Side-chain recognition between a nanobody and a bacterial PTS EIIA protein

The target is a bacterial PTS EIIA type-4 domain-containing protein: MVGVIVVTHCRLGEELIAAAKLVVGEELKQFQSVSIDPREGSEEIRNKIIAAIRRVEGRGGILILTDMYGGTPSNISLSFLEEKRIEVITGVNLPMLLKLATYQDNMDLESLAAFITDYGQRNINLASEVLKKRVEKK

The starting binder is a nanobody (VHH): DVQLQASGGGSVQAGGSLRLSCVASQNILDFVAMGWYRQVPGSQRERVALIFEDGTSYAGSVEGRFTISRDNAKNSIYLQMNNLKPEDSAVYYCRAQDGRSYWGQGTQVTVSS

Here is the predicted structure of the unmutated complex.
Amino acid sequence: MVGVIVVTHCRLGEELIAAAKLVVGEELKQFQSVSIDPREGSEEIRNKIIAAIRRVEGRGGILILTDMYGGTPSNISLSFLEEKRIEVITGVNLPMLLKLATYQDNMDLESLAAFITDYGQRNINLASEVLKKRVEKK
Amino acid sequence: DVQLQASGGGSVQAGGSLRLSCVASQNILDFVAMGWYRQVPGSQRERVALIFEDGTSYAGSVEGRFTISRDNAKNSIYLQMNNLKPEDSAVYYCRAQDGRSYWGQGTQVTVSS
């Protein structure tokens, strides 16, 4: 099973996981959140991520979802490649977590990361454009 | 005992097109992911394209040129390869996943300058 860690500023990751549990209607296996305080040093953040990795076990590897591209979460995540297989996706959204709840034991880490990246991107829509396409398709 | 049979490889000049096919021995709706991988001699096997129930993913080197598709009635996936380049030359393998991983036999693609 691929372990899932949501690393965000503030409690965003914690609240995204809570929302995903509500929608799925059950507990999410091997999900952890890491909240980053801007006053924390990189070593403190690294230690929090290490603790989350240990809690999820992640025998199929670790998928880290971050709130934004770049910065300390991405750099720290790369440092773990030597210890465990890790993939990192930025720009986490709720659709990603919902699909992870279904597929985290059905794909290897690389395939799951590719799937979730594509799914998350496809679930960002400009509503006016979606409605326009439905009318034109008729 | 899932069997995957890949075909459609061959030789083509740069800028040309090929279509690969992979036929599964069972209903492809039983798989959560299917896709194409390629390998050149002396290198690791690399992901080319994946198809899911509701999405696709492409390696950056092939995006815009290759299209993965499926035909559920024929238990098949396809890889349409357009604007082929010499660096696309490889043995192409199809793969299916249902929690386990199944690999097809390779089909050779050769692109000449």
């Amino acid at each position: 099973m691929v372990g899932v860690i949501v690393v965000t500023h503030c409690r965003l990751g914690e609240e995204l996981i809570a929302a995903a549990k509500l929608v799925v209607g059950e507990e999410l296996k091997q999900f952890q959140s890491v909240s980053i305080d801007p006053r924390e040093g990189s070593e403190e953040i690294r230690n929090k991520i290490i603790a989350a990795i240990r809690r999820v076990e992640g025998r199929g590897g670790i998928l880290i979802l971050t709130d934004m591209y770049g910065g300390t979460p991405s750099n720290i995540s790369l440092s773990f490649l030597e210890e465990k297989r890790i993939e990192v996706i930025t720009g986490v959204n709720l659709p990603m977590l919902l699909k992870l709840a279904t597929y985290q034991d059905n794909m290897d880490l690389e395939s799951l990361a590719a799937f979730i990246t594509d799914y998350g991107q496809r679930n960002i829509n400009l509503a006016s454009e979606v409605l326009k396409k439905r009318v034109e398709k008729k | 005992d899932v069997q995957l049979q890949a075909s459609g490889g061959g030789s083509v000049q740069a800028g040309g097109s090929l279509r690969l096919s992979c036929v599964a021995s069972q209903n492809i709706l039983d798989f959560v992911a299917m896709g194409w991988y390629r390998q050149v001699p002396g290198s690791q096997r690399e992901r080319v394209a994946l198809i899911f129930e509701d999405g696709t993913s492409y390696a950056g080197s092939v995006e815009g040129r290759f299209t993965i598709s499926r035909d559920n009635a024929k238990n098949s996936i396809y890889l349409q390869m357009n604007n082929l380049k010499p660096e696309d030359s490889a043995v192409y393998y199809c793969r299916a996943q249902d929690g386990r991983s199944y690999w097809g036999q390779g089909t050779q693609v050769t692109v000449s300058s």

Residues are numbered sequentially along each chain, not by an antibody scheme. Every structure and outcome described here is computed, and none is measured.

The site on the target consists of a loop, D105 to D108, and the helical surface on either side, with Y103 before it and E110 to R122 after it. Target Y103, M107, A114 and F115 offer nonpolar surface among polar and charged neighbours.

In the starting binder, V32 of CDR1 rests against target Y103, N106 and M107, and A33 also meets M107. From CDR2, L50 lies on target S111, F52 covers M107, A114 and F115, and the T56 backbone hydrogen-bonds to D118. From CDR3, R95 forms a salt bridge with target D108 and a hydrogen bond to S111, Q97 bonds to S111 and the D108 backbone, and G99 pairs backbone to backbone with N106. Each trial edits the best design so far, called the reference, and is compared with it.

Trial 1 makes the CDR1 edit V32E, which ranks lower than the starting design. Glutamate keeps the valine's contacts with target Y103 and N106 but loses M107. A likely cost is the carboxylate itself, which must shed some water at this largely uncharged patch and gains no salt bridge in return.

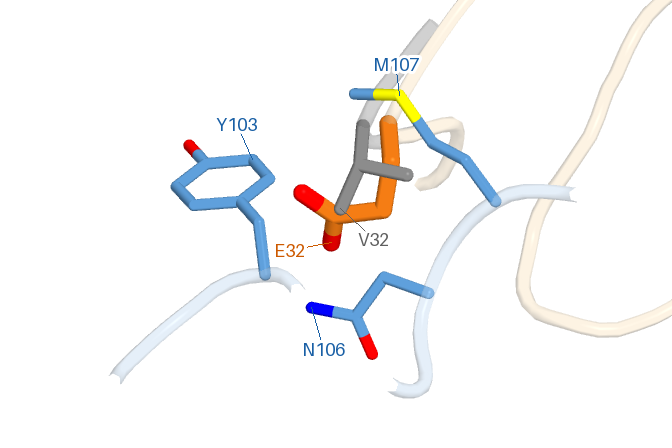
Binder edit V32E beside target Y103, N106 and M107, with the old side chain in gray, the new one in orange and target residues in blue. These views use one predicted model apiece and draw its polar contacts as dashes; the text counts only contacts that most of the models share.

Trial 2 combines A33H, T56I and G99R and is predicted to impair binding greatly. The original residues touch target M107, D118 and N106, respectively, but the variant cannot be placed on the target with confidence, so its contacts are unknown. Histidine may crowd M107, or arginine may disfavor a backbone shape that glycine adopts easily. The effects cannot be separated.

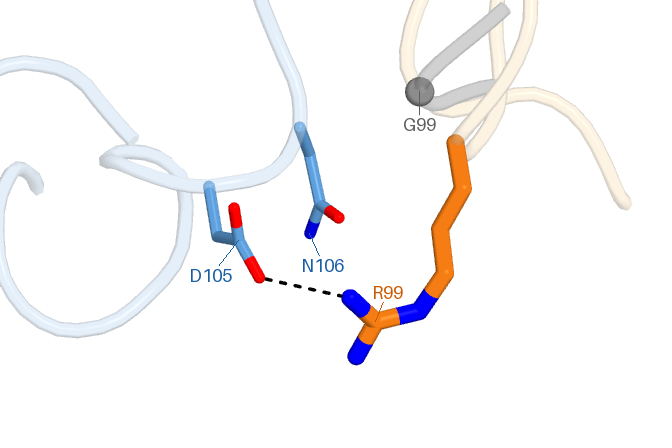
Binder edit G99R with target D105 and N106.

In trial 3, R95L alone ranks far lower. Leucine can supply neither the arginine's salt bridge to target D108 nor its hydrogen bond to S111, and no reliable bound arrangement emerges. Since nothing else changes, it is reasonable to infer that this CDR3 position depends on a long, positively charged side chain reaching the target's aspartate.

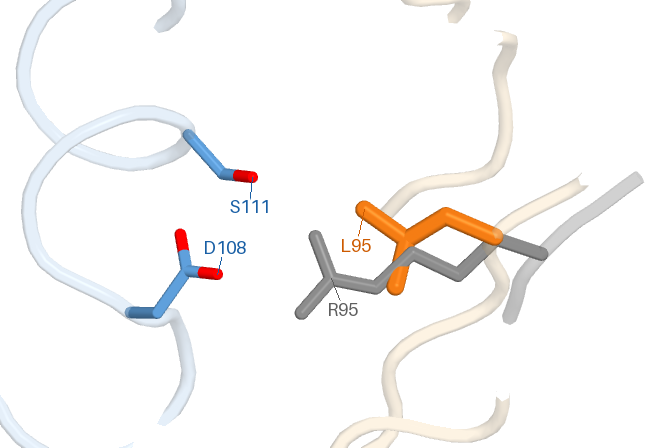
Binder edit R95L with target D108 and S111.

Trial 4 introduces F52Y, S57E and R95Q, and it too falls far below the reference. The edits add a hydroxyl to the ring lying on target M107, A114 and F115, put an acid near A114, and remove the charge that pairs with D108. The variant's position is uncertain. Loss of the arginine could be enough, judging from trial 3, though the other edits may contribute.

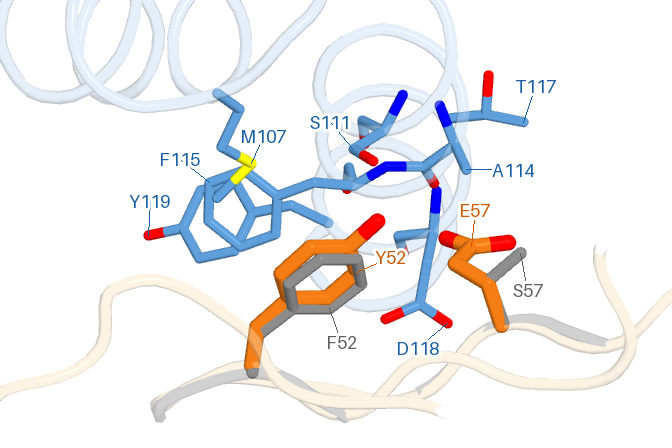
Binder edits F52Y and S57E, laid onto the earlier design's pose, near target M107, A114, F115 and D118.

Trial 5, pairing S57D with D98H, is predicted to impair binding. In the reference, binder S57 only grazes target A114, and binder D98 only grazes N106. The variant nevertheless has no dependable placement, a result that such faint contacts do not explain.

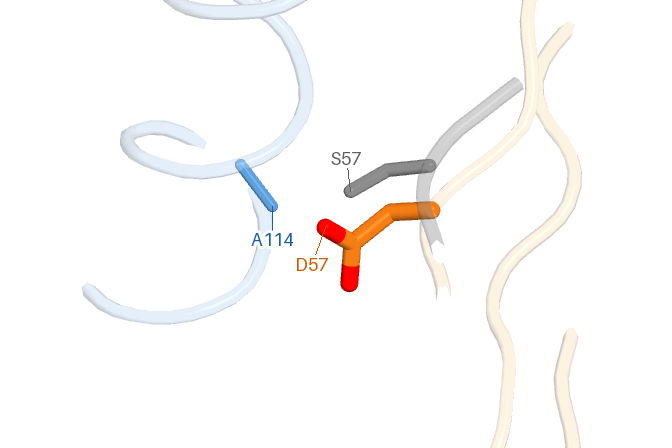
Binder edit S57D with target A114.

With D54W and R95N, trial 6 ranks far lower. Binder D54 lies at the fringe of target K99, F115, D118, Y119 and R122, and whether tryptophan fits there is unclear because the complex is not confidently modelled. Asparagine at binder position 95 is short and neutral, so the missing salt bridge to target D108 is again a plausible cause.

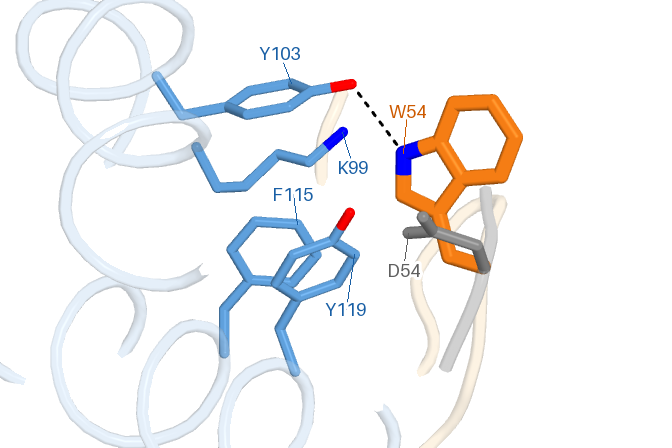
Binder edit D54W with target K99, Y103, F115 and Y119.

Trial 7 makes the single edit S57Q, and predicted binding suffers greatly. The serine's light touch on target A114 gives way to a complex with no trustworthy geometry. The contacts offer little explanation. One inference, consistent with the acidic replacements in trials 4 and 5, is that this CDR2 position has little tolerance for anything larger than serine.

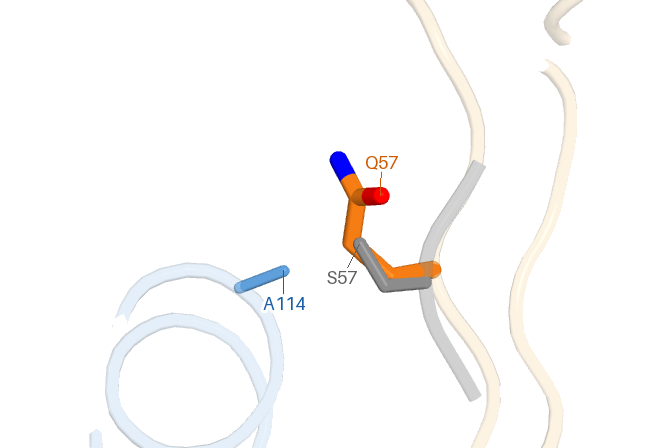
Binder edit S57Q with target A114.

Trial 8 brings together A33V and D98N and ranks higher. Valine keeps the alanine's contact with target M107 and presents more nonpolar surface to the flexible methionine. In CDR3, asparagine forms a hydrogen bond to target N106, which the aspartate hardly reached; an amide can donate a hydrogen bond as well as accept one. Either edit or both may account for the gain, and both pass into the new reference.

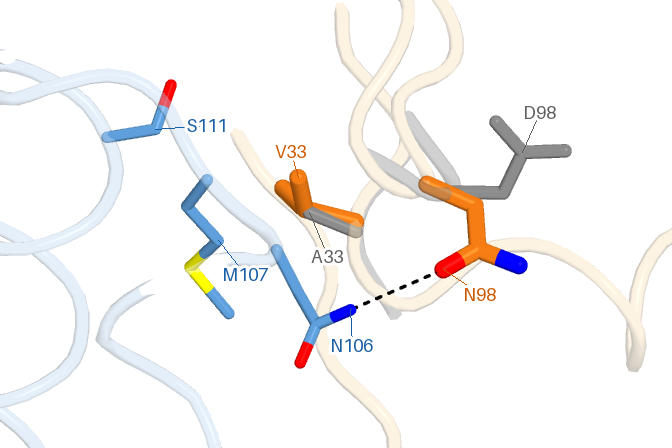
Binder edits A33V and D98N with target N106, M107 and S111.

Trial 9 alters CDR2 with L50N, G55D and S57H, and a large loss of binding is predicted. In the reference, L50 sits against target S111, G55 skims D118 and R122, and S57 skims A114. No new contacts can be assigned reliably. The aspartate could be repelled by target D118, the asparagine gives up nonpolar packing, and the histidine enlarges a position already sensitive to glutamine.

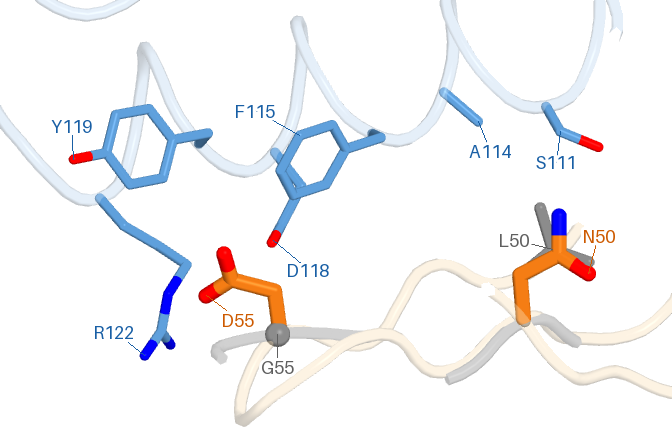
Binder edits G55D and L50N, laid onto the earlier design's pose, near target S111, F115, D118 and R122.

The edits of trial 10, F52L, G55Y and G99L, put the design far below the reference. They remove the aromatic ring from target M107 and F115 and replace the glycines that lie near D118 and R122 and bond to the N106 backbone. The variant finds no convincing position. Glycine permits close approach and unusual backbone angles, so bulky replacements may distort these loops, but the lost ring could matter as much.

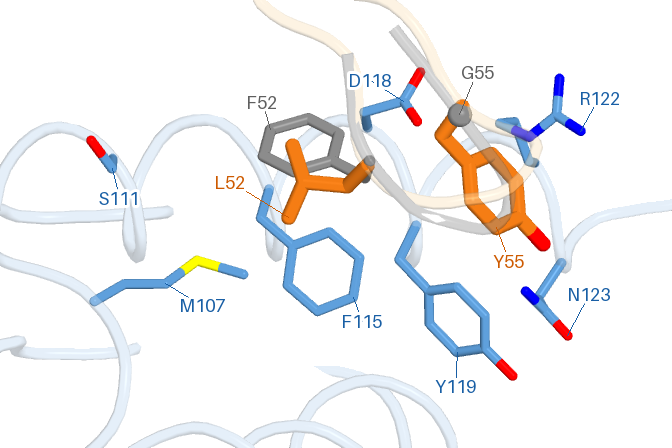
Binder edits G55Y and F52L, laid onto the earlier design's pose, near target M107, F115, D118 and R122.

Trial 11 applies T56W, N98D and S101D and is predicted to improve binding. Binder T56, by now only brushing target D118, becomes a tryptophan that lies against R122. A broad, electron-rich indole is a good partner for arginine, which makes this a plausible source of the gain, although no trial isolates it. Binder position 101 has no lasting target contact before or after. N98D restores the starting aspartate and gives up the hydrogen bond to target N106, while binder F52 loses its contact with M107, so neither interaction appears essential. All three edits are carried forward alongside V33.

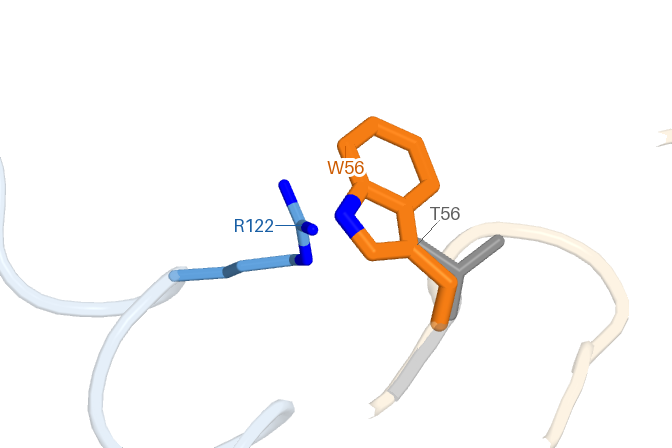
Binder edit T56W with target R122.

Trial 12, comprising V32A, V33T and F52Y, ranks far lower. Binder position 32 trades target N106 for Y103 while keeping M107, and threonine at 33 still meets M107. Where the phenylalanine lay on target A114, F115 and D118, tyrosine contacts M107 and F115 and hydrogen-bonds to the F115 backbone. Elsewhere, binder Y37 and R95 gain hydrogen bonds to target S111, but the binder's framework residue R47 loses the packing and salt bridge it makes with target E110 in the reference. The added hydrogen bonds apparently do not make up for that loss, or for bringing hydroxyl groups onto nonpolar surface.

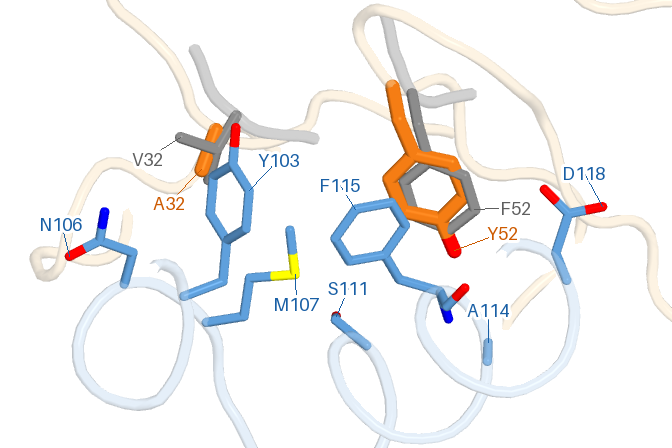
Binder edits F52Y and V32A with target Y103, N106, M107, A114, F115 and D118.

In trial 13, L50R and F52L are predicted to impair binding severely. The reference has L50 on target S111 and F52 across A114, F115 and D118, whereas the variant cannot be positioned reliably. Arginine may bring a large charged group into a close-packed spot, and leucine lacks the flat face that the ring presents to the helix. Either could be responsible.

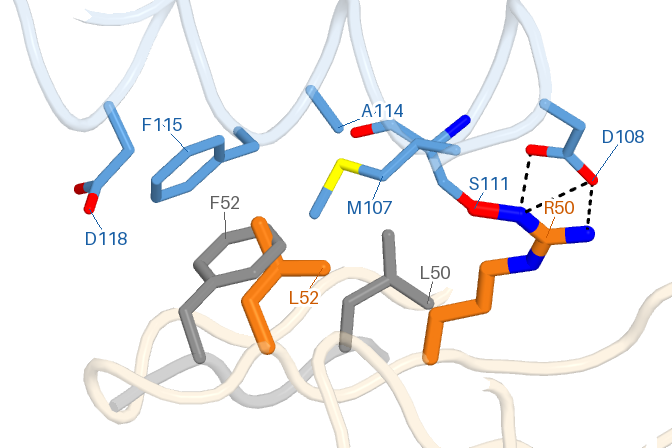
Binder edits F52L and L50R with target D108, S111, A114, F115 and D118.

Trial 14 makes L50M, F52S and G99R, and the result ranks lower. Methionine retains target S111 and also reaches F115. Serine keeps F115 and hydrogen-bonds to target Y103, but leaves A114 and D118. Arginine at binder position 99 loses the glycine's backbone bond and scarcely meets target N106. Other contacts shift as well: binder Y37 bonds to target S111, and binder D54 packs and forms a salt bridge with target K99, while binder V32 leaves M107 and binder R47 again parts from E110. As in trial 12, the new polar contacts seem to be worth less than those they displace.

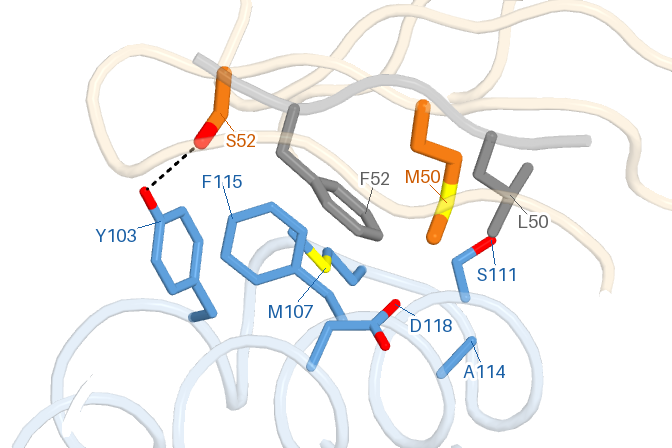
Binder edits F52S and L50M with target Y103, S111, A114, F115 and D118.

Trial 15 makes the single edit V32P, which ranks higher and enters the reference. The valine lay against target N106 and M107, and the proline rests on Y103 instead. Proline rings often pack well on aromatic faces, and the constrained backbone may also steady CDR1. Both proline and the glutamate of trial 1 give up M107, which suggests that the glutamate's difficulty lies more in its own chemistry than in that lost contact.

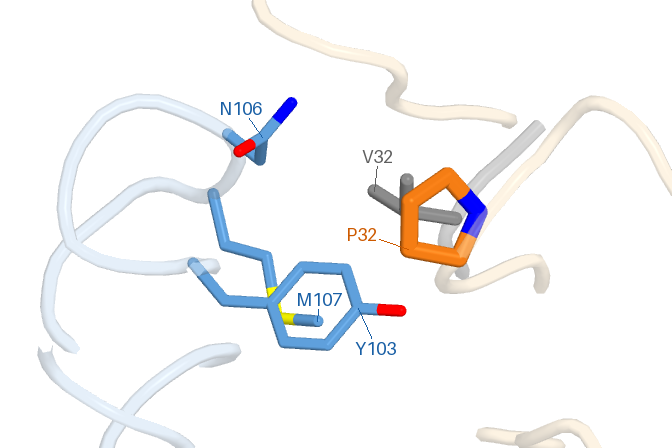
Binder edit V32P with target Y103, N106 and M107.

Trial 16 combines D54N, G55Y and G99D and ranks far below the reference. Before the edits, the binder's D54 backbone bonds to target R122, G55 lies lightly by D118 and R122, and G99 pairs with the N106 backbone. Afterwards the binding geometry is too uncertain to read. The same glycines are replaced as in trial 10, so strained loops are a possible cause, though the charge changes at 54 and 99 cannot be excluded.

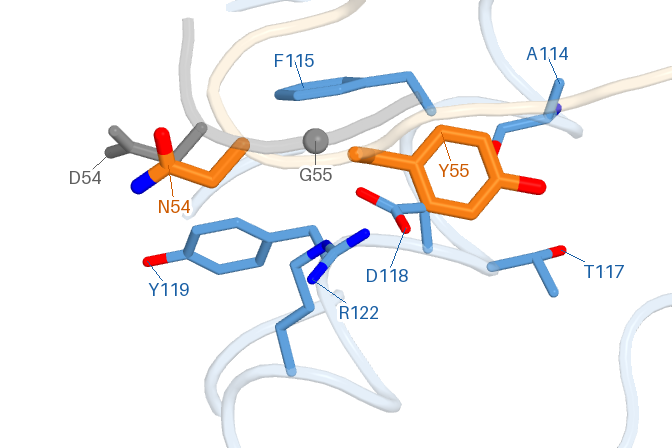
Binder edits G55Y and D54N, laid onto the earlier design's pose, near target F115, D118, Y119 and R122.

The best design overall is that of trial 15, which differs from the start by V32P, A33V, T56W and S101D. It ranks far higher than the starting nanobody, and its interface is predicted with moderate confidence.

Its sequence is: DVQLQASGGGSVQAGGSLRLSCVASQNILDFPVMGWYRQVPGSQRERVALIFEDGWSYAGSVEGRFTISRDNAKNSIYLQMNNLKPEDSAVYYCRAQDGRDYWGQGTQVTVSS

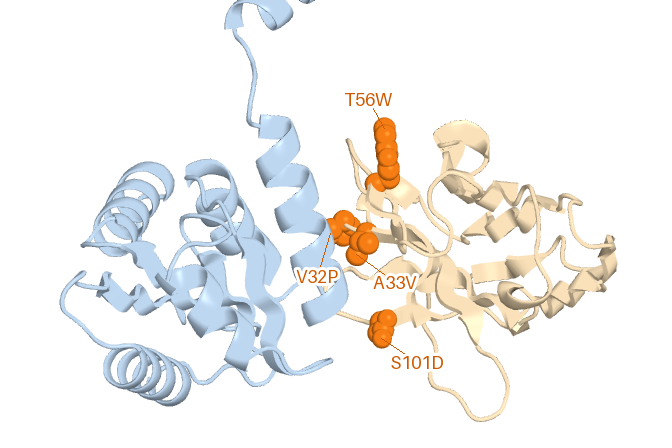
The whole final complex, with the target in pale blue, the binder in pale orange and the side chains that differ from the start as orange spheres.

Against this target, the predictions favor a binder with nonpolar packing flanked by complementary charges. The packing comes from proline at 32 on target Y103, valine at 33 on M107, leucine at 50 on S111, phenylalanine at 52 on A114, F115 and D118, and tryptophan at 56 on R122. Binder arginines at 95 and 47 pair with target D108 and E110. Binder Y37 and Q97 hydrogen-bond to target S111, and bonds involving backbone link binder Q97 to D108, G99 to N106 and D54 to R122.

Single edits give the clearest guidance: the predictions favor keeping arginine at binder position 95, keeping the small serine at 57, and placing proline rather than an acid at 32. On the weaker evidence of combined edits, they disfavor replacing F52 or L50, or adding side chains at G55 and G99. They also disfavor gaining extra hydrogen bonds at the expense of the ring's fit on the target helix and the salt bridge to target E110.